# Substitutions in a helical minibinder against PhoU

The target is the phosphate-specific transport system accessory protein PhoU from Pseudomonas sp. IPO3749, possibly one domain of it: METRHIGNQVRVMIHDALDAFARLDVDQALRVLLADADIDREYQSATRTLMTYMIEDPRHISRVINVMWVLRSLERIGDHARNISEQVIYMVKGLDVRHTSVDEIEQKVQR

The starting binder has 66 residues: MVKLSKAQRKKMKKFLTKLSKAITAFMKVVNAYFAALAADGDSEDAELVYQFNKAKLRMKRLIRQL

The predicted pose of the binder on its target:
């Protein structure tokens, strides 16, 4: 269930990042950055839960490993979607936002 | 598509290619996982994989336009 939720969020991020690029839409690109932060938190939380599940009952090891590989793959997709969105912001606003909080980016874009 | 410099087009093509490869790696992992769970027949996971594949096709079209 958690994997499916994260998967759907990542799917939406891909769509939004590609739309942001096609339209050079900075606001849409910013929404992708926000979504990636949410997914990062959900990924970390899911990973901790899976580790606990495996420790409590080693019969879960094989299933946990498979789910962790799926989650890792999803996290990498989200990172790439974010990179595309960061390029959109750079191309439109001239702002390199790779190490900038979303709040700070929103302020600079609203100028 | 809007006016992008040659350098911008090359860089965006690189990022789109990396995203496409990451999706392929994900689908390979999910297919291996579903093969282990084949008796479950979860159609919602199949729909998710289908939607990622559609996104990959869209990226191929964007790369050709660059």
């Amino acid at each position: 269930m958690e994997t499916r939720h994260i998967g759907n969020q990542v799917r939406v991020m891909i769509h939004d990042a590609l739309d942001a690029f096609a339209r050079l839409d900075v606001d849409q690109a910013l929404r992708v950055l926000l979504a990636d932060a949410d997914i990062d938190r959900e990924y970390q939380s899911a990973t901790r839960t899976l580790m606990t599940y495996m420790i409590e009952d080693p019969r879960h090891i094989s299933r946990v490993i498979n789910v962790m590989w799926v989650l890792r793959s999803l996290e990498r997709i989200g990172d790439h979607a974010r990179n595309i969105s960061e390029q959109v912001i750079y191309m439109v606003k001239g702002l390199d936002v790779r190490h900038t909080s979303v709040d700070e980016i929103e302020q600079k874009v609203q100028r | 598509m809007v006016k992008l410099s040659k350098a911008q087009r090359k860089k965006m093509k690189k990022f789109l290619t990396k995203l496409s490869k990451a999706i392929t790696a994900f689908m390979k992992v999910v297919n291996a996982y579903f093969a282990a769970l084949a008796a479950d027949g979860d159609s919602e996971d199949a729909e998710l994989v289908y939607q990622f594949n559609k996104a990959k096709l869209r990226m191929k079209r964007l790369i050709r336009q660059l």

The binder lays two helices across a largely helical site. Target Ile14, Leu18, Phe21, Leu74, Ile77 and Ile84 provide nonpolar surface, with charged Arg4, Arg11 and Asp19 alongside. All structures and effects on binding here are a prediction model's estimates, not measurements.

Each variant is built on and compared with the working design, the best so far, and its substitutions carry forward only where stated.

## L4K/M12V

L4K/M12V is expected to hurt binding. Binder Leu4 and Met12 both rest on target Phe21. Lys4 moves to target Met91, while the shorter Val12 keeps Phe21 but trades Ile84 for Gln87. Thinner nonpolar cover may be the cost, though either substitution could be responsible.

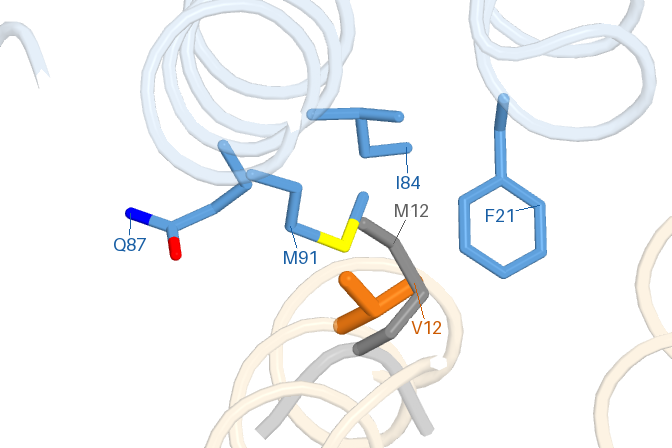
M12V near target Phe21, Ile84, Gln87 and Met91, with the old side chain gray, the new one orange and target residues blue. Dashes in these pictures mark polar contacts in a single prediction; the text goes by what most predictions agree on, which may be fewer bonds.

## K11E

K11E leaves predicted affinity about the same. Binder Lys11 lies against target Gln87, which Glu11 only grazes, so this contact seems to matter little.

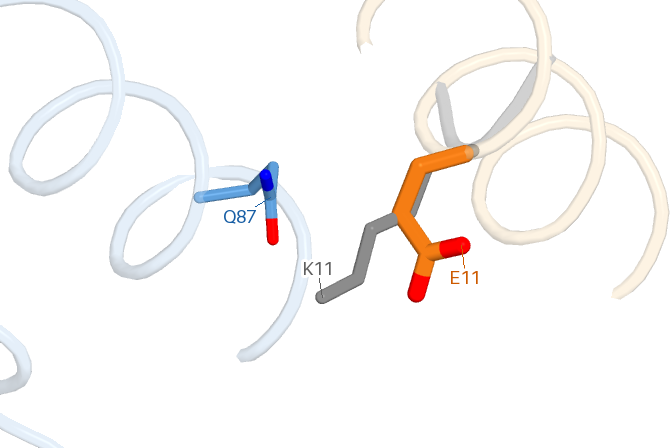
K11E beside target Gln87.

## R58F/L62P

R58F/L62P brings a large predicted loss, and the model cannot place the binder reliably. Both original residues touch target Leu18, and Arg58 forms a salt bridge with target Asp19. Phenylalanine cannot replace that bridge, and proline may disrupt the second helix, but the effects cannot be separated.

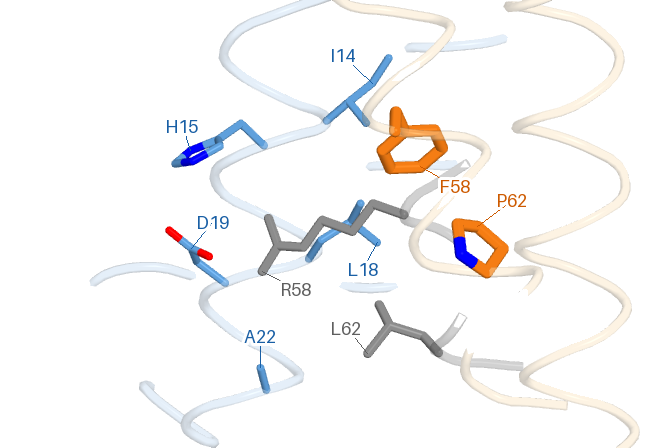
R58F/L62P laid onto the earlier pose, near target Leu18 and Asp19.

## E44Q/R58Y

With E44Q/R58Y, predicted affinity holds steady. Binder Gln44 gives up the salt bridge to target Arg4. Tyr58 stays on target Leu18 and hydrogen-bonds to Asp19, which may compensate for losing arginine's charge pairing.

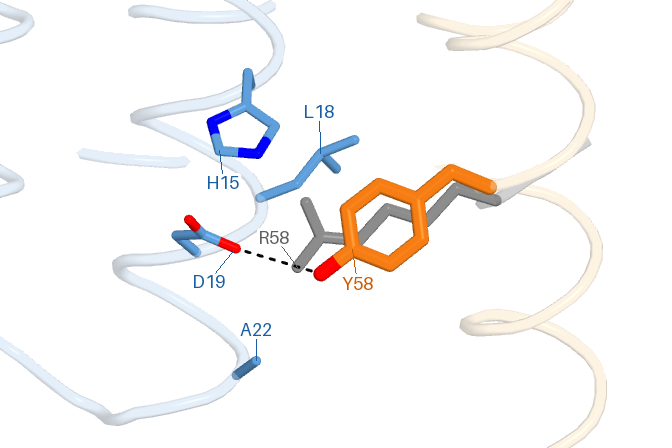
R58Y with target His15, Leu18 and Asp19.

## M59W

M59W makes binding less likely, by the model. Binder Met59 sits on target Leu18, whereas Trp59 meets Ile14. Contacts elsewhere disappear, including the bridge from binder Asp42 to target Arg4, suggesting that the bulky ring shifts the binder.

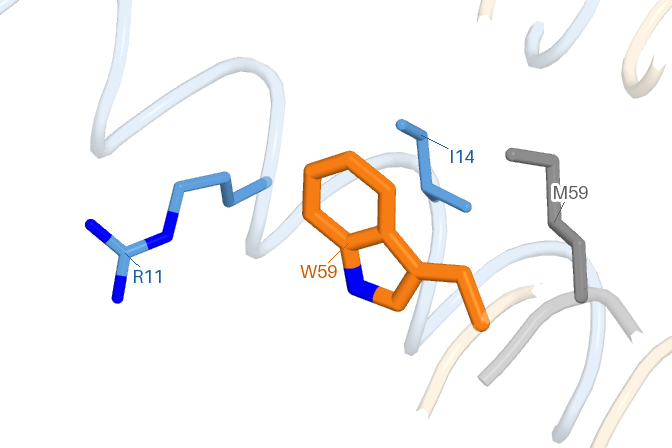
M59W near target Arg11 and Ile14, with the old binder laid onto the new pose.

## E44D

E44D makes no clear predicted difference. The shorter binder Asp44 hardly reaches target Arg4. The lost salt bridge appears dispensable, perhaps because binder Asp42 and Asp45 also pair with that arginine.

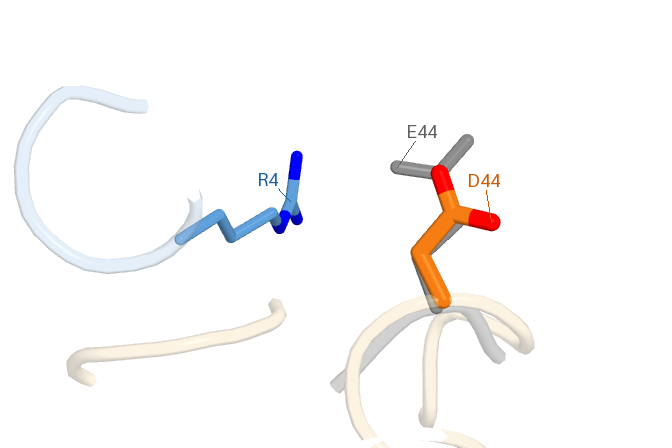
E44D beside target Arg4.

## V2A/A25S

V2A/A25S is neutral in the model. Shortening Val2 in the binder's opening loop removes its contact with target Leu24, apparently at little cost. Neither alanine nor serine at binder position 25 touches the target consistently.

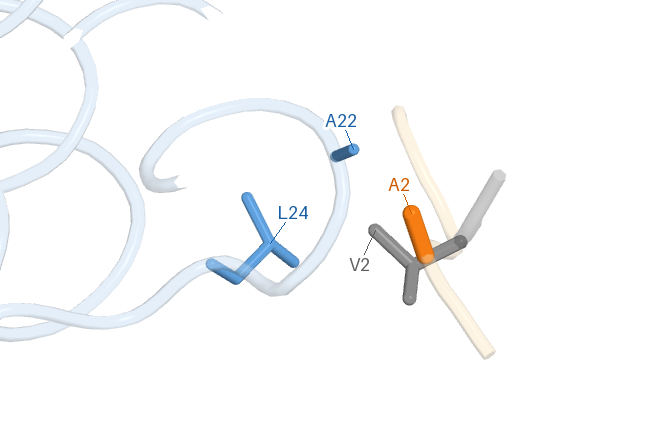
V2A near target Ala22 and Leu24.

## K11Y/F15I

Predicted affinity barely moves with K11Y/F15I. Binder Tyr11 takes over lysine's contact with target Gln87. Ile15 keeps target Asn83 and exchanges Gln87 for Ile84, which binder Leu19 releases. The packing seems redistributed without being improved.

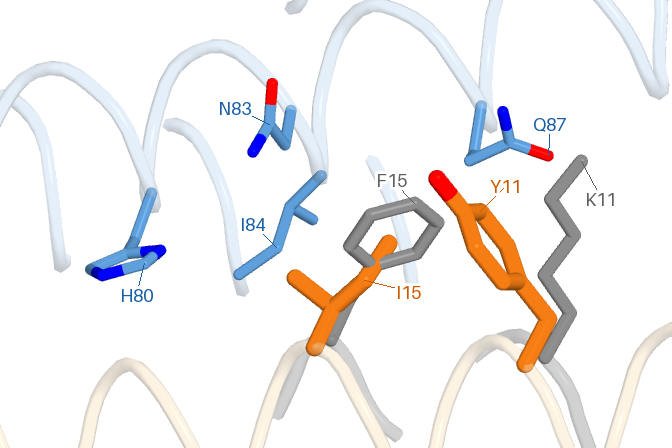
K11Y/F15I near target Asn83, Ile84 and Gln87.

## Q8T/F52R

Q8T/F52R is expected to hurt severely, leaving no trustworthy pose. Binder Gln8 touches only target Met91, but Phe52 nestles among target Gly7, Val10, Arg11, Ile14, Leu74 and Ile77. Burying a positive charge in that mostly nonpolar patch is the likelier cause, although it is not tested alone.

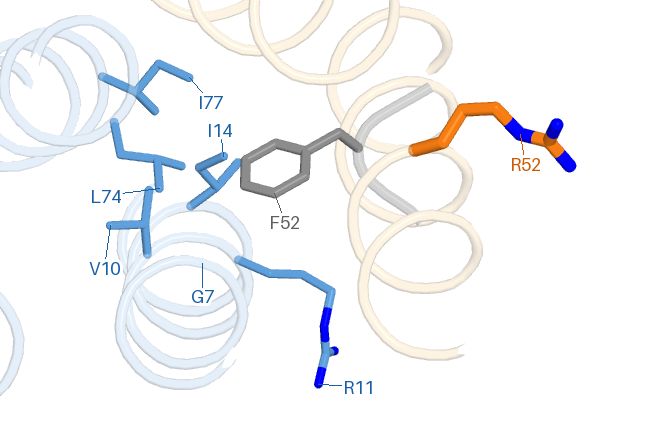
F52R laid onto the earlier pose, among target Val10, Arg11, Ile14, Leu74 and Ile77.

## Y33R/Q51E

Y33R/Q51E gives a predicted gain and becomes the working design. Binder Arg33 keeps tyrosine's contact with target Asn66 and adds a hydrogen bond to it. Glu51 lies against target Arg11 as glutamine did, now with a complementary charge, though no salt bridge forms. Binder Arg58 also gains a hydrogen bond to target His15. Either substitution could account for the gain.

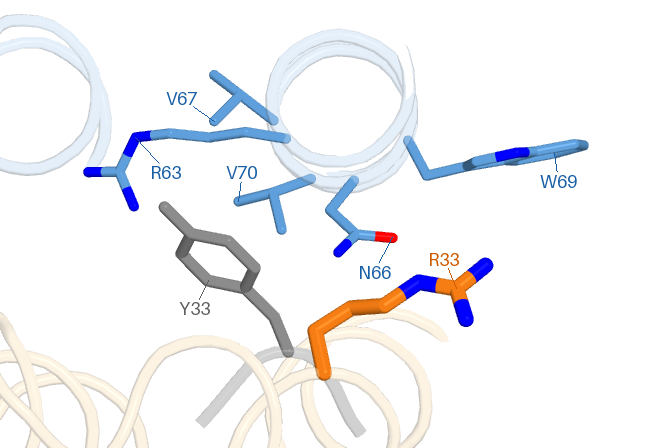
Y33R near target Asn66, Trp69 and Val70.

## R58T

Predicted affinity falls sharply with R58T. Binder Thr58 still touches target Leu18 but loses arginine's bonds to His15 and Asp19. Since tyrosine was tolerated earlier, this position probably needs length and a hydrogen-bond donor more than charge itself.

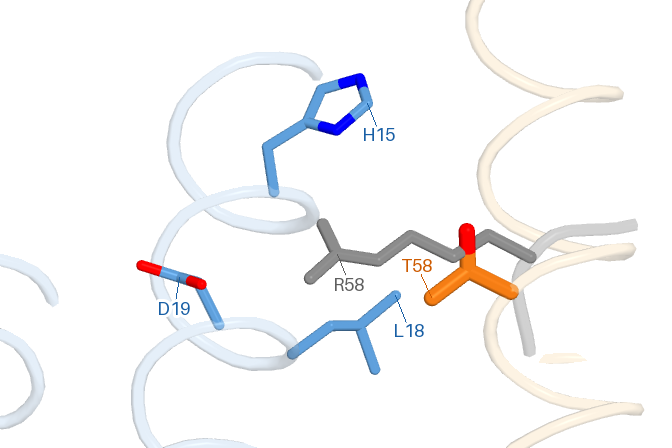
R58T with target His15, Leu18 and Asp19.

## V2D/M59Q

V2D/M59Q is a predicted loss. Binder Asp2 leaves target Leu24, and Gln59 puts a polar amide on Leu18 in place of methionine. Ala2 shed the same contact harmlessly, which casts suspicion on Gln59, though the new charge at position 2 could also matter.

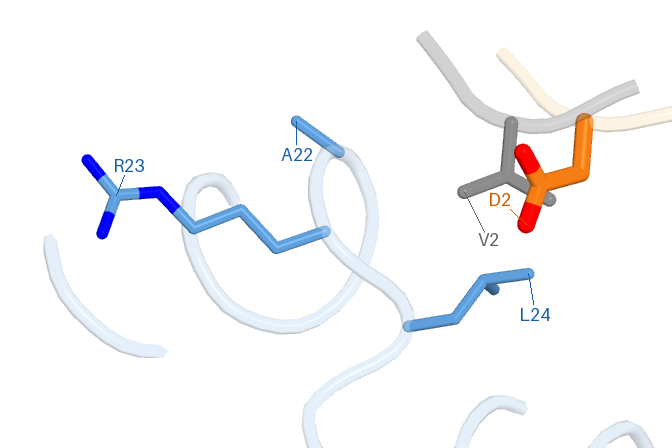
V2D near target Ala22, Arg23 and Leu24.

## F26P

F26P is expected to help and joins the working design. Binder Pro26 keeps phenylalanine's contacts with target Ser73 and Ile77 and swaps Leu74 for Arg76. Further along, binder Phe15 and Leu16 gain target Phe21, while Leu4 loses it. Proline usually strains a helix, but here its compact ring may let the first helix settle differently.

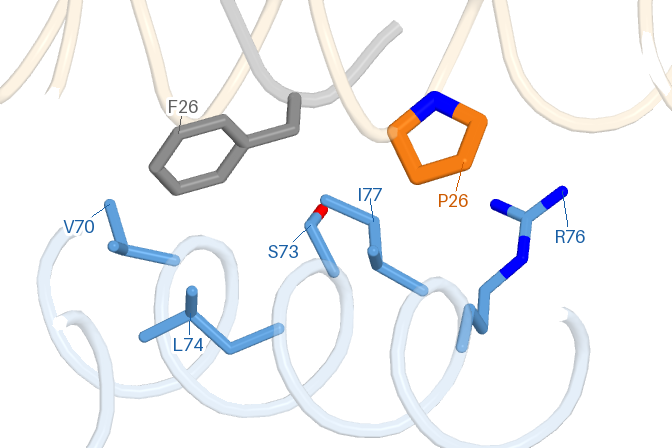
F26P among target Ser73, Leu74, Arg76 and Ile77.

## P26N

P26N makes the binder far less likely to bind, by the model. Binder Asn26 retains target Ser73 and Ile77 but loses Arg76, and binder Phe15 comes off target Phe21. Small size evidently is not enough: a polar amide may suit Ile77 poorly, and proline's backbone constraint is gone.

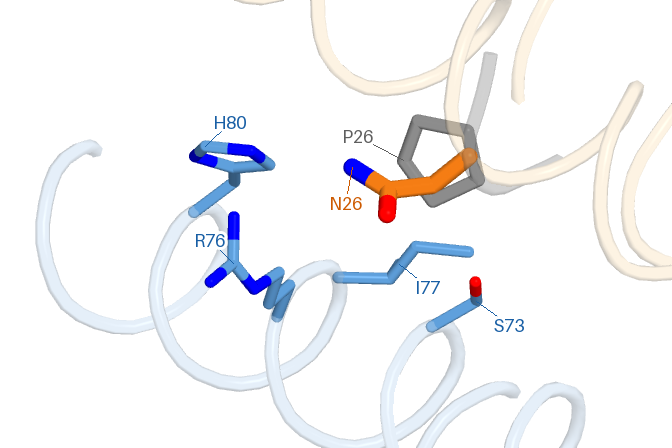
P26N near target Ser73, Arg76 and Ile77.

## M12E/A22E

M12E/A22E causes a large predicted loss. Binder Glu12 hydrogen-bonds to target Gln87 but abandons methionine's contacts with Phe21 and Leu24. Glu22 presses on target His80, which alanine only brushed, and binder Phe15 loses Phe21. The new hydrogen bond apparently cannot repay the lost nonpolar packing.

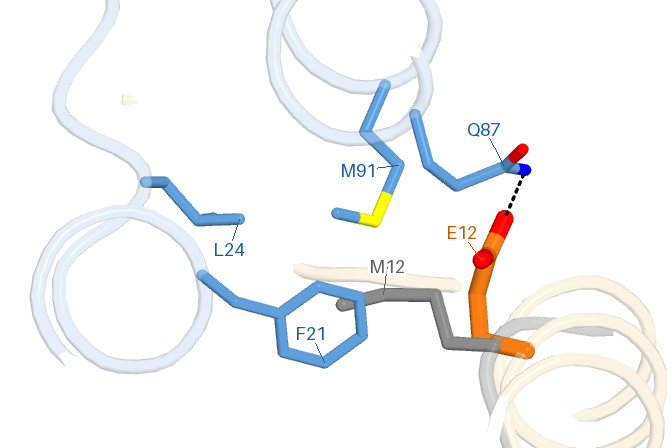
M12E near target Phe21, Leu24, Gln87 and Met91.

## M12E/A55E

Predicted affinity falls with M12E/A55E. Binder Glu12 again bonds to target Gln87 and loses Leu24, this time keeping Phe21. Glu55 retains alanine's contact with target Ile14 and adds a hydrogen bond to His15. Both charges lie against nonpolar residues, which may outweigh the new bonds. Glu12 is a suspect in both variants but is never isolated.

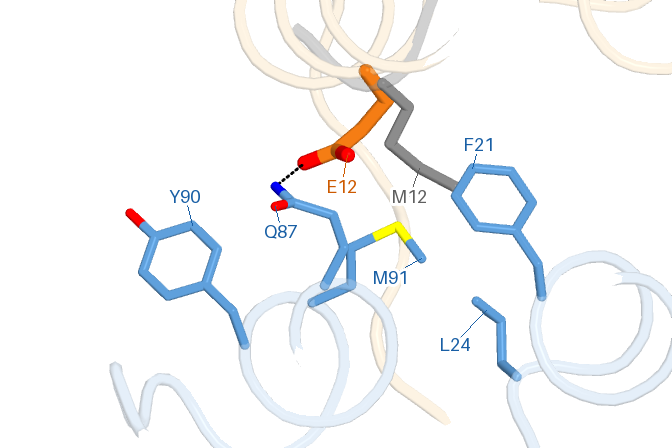
M12E with target Phe21, Gln87, Tyr90 and Met91.

## R33Y/D42S

R33Y/D42S raises predicted affinity and is carried forward. By now binder Arg33 rests on target Val70; the restored tyrosine keeps that contact and also packs against and hydrogen-bonds to Thr3. Ser42, in the binder's connecting loop, gives up the bridge to target Arg4. Tyrosine may suit the shifted interface better, but the credit cannot be divided.

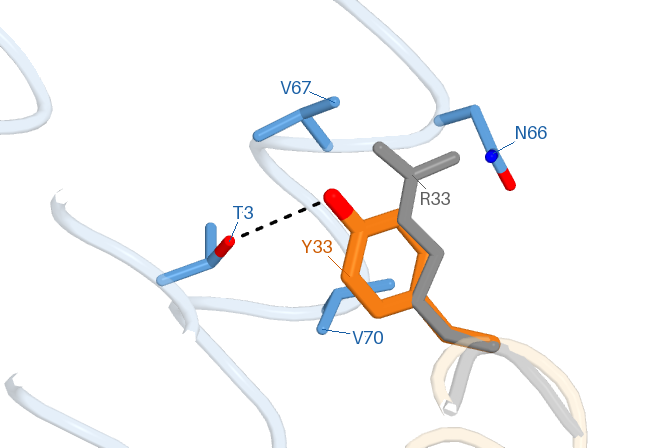
R33Y near target Thr3, Asn66 and Val70.

## E51D/L62M

E51D/L62M leaves predicted binding essentially unchanged. Binder Asp51 gains a salt bridge to target Arg11 but loses one of glutamate's hydrogen bonds to His15. Met62 keeps leucine's contact with target Ala22 and adds Phe21, while binder Leu4 loses target Leu24. These exchanges may cancel out.

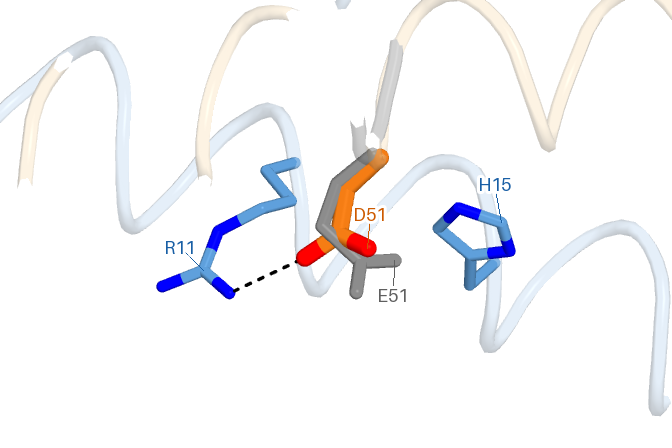
E51D with target Arg11 and His15.

## The resulting design

The best design carries F26P/D42S/Q51E, with Tyr33 restored: MVKLSKAQRKKMKKFLTKLSKAITAPMKVVNAYFAALAADGSSEDAELVYEFNKAKLRMKRLIRQL

Its interface is confidently modelled, and it is predicted to be far more likely to bind than the starting design.

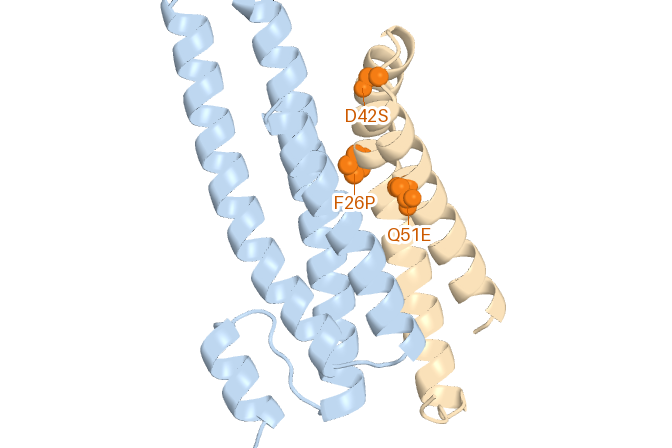
The final complex, with the target pale blue, the binder pale orange and side chains that differ from the start as orange spheres.

## What this target wants from a binder

The predictions favor nonpolar side chains along the main contact surface: binder Phe52 against target Val10, Leu74 and Ile77, Met59 on target Leu18, and Met12, Phe15 and Leu16 around target Phe21. At binder position 26, proline is preferred to both phenylalanine and asparagine.

Among the polar contacts, they favor a long hydrogen-bond donor at binder position 58 that reaches target Asp19. The best combination also has an acid at position 51 near target Arg11 and His15, and Tyr33 against target Thr3 and Val70. Binder position 11 is tolerant, and the bridges from positions 42 and 44 to target Arg4 each appear expendable.

The model disfavors a short side chain at binder position 58 and tryptophan at 59. Paired substitutions also suggest avoiding charge at 12, 22, 52 and 55, and proline at 62. Extra hydrogen bonds do not appear to compensate for disturbed nonpolar packing.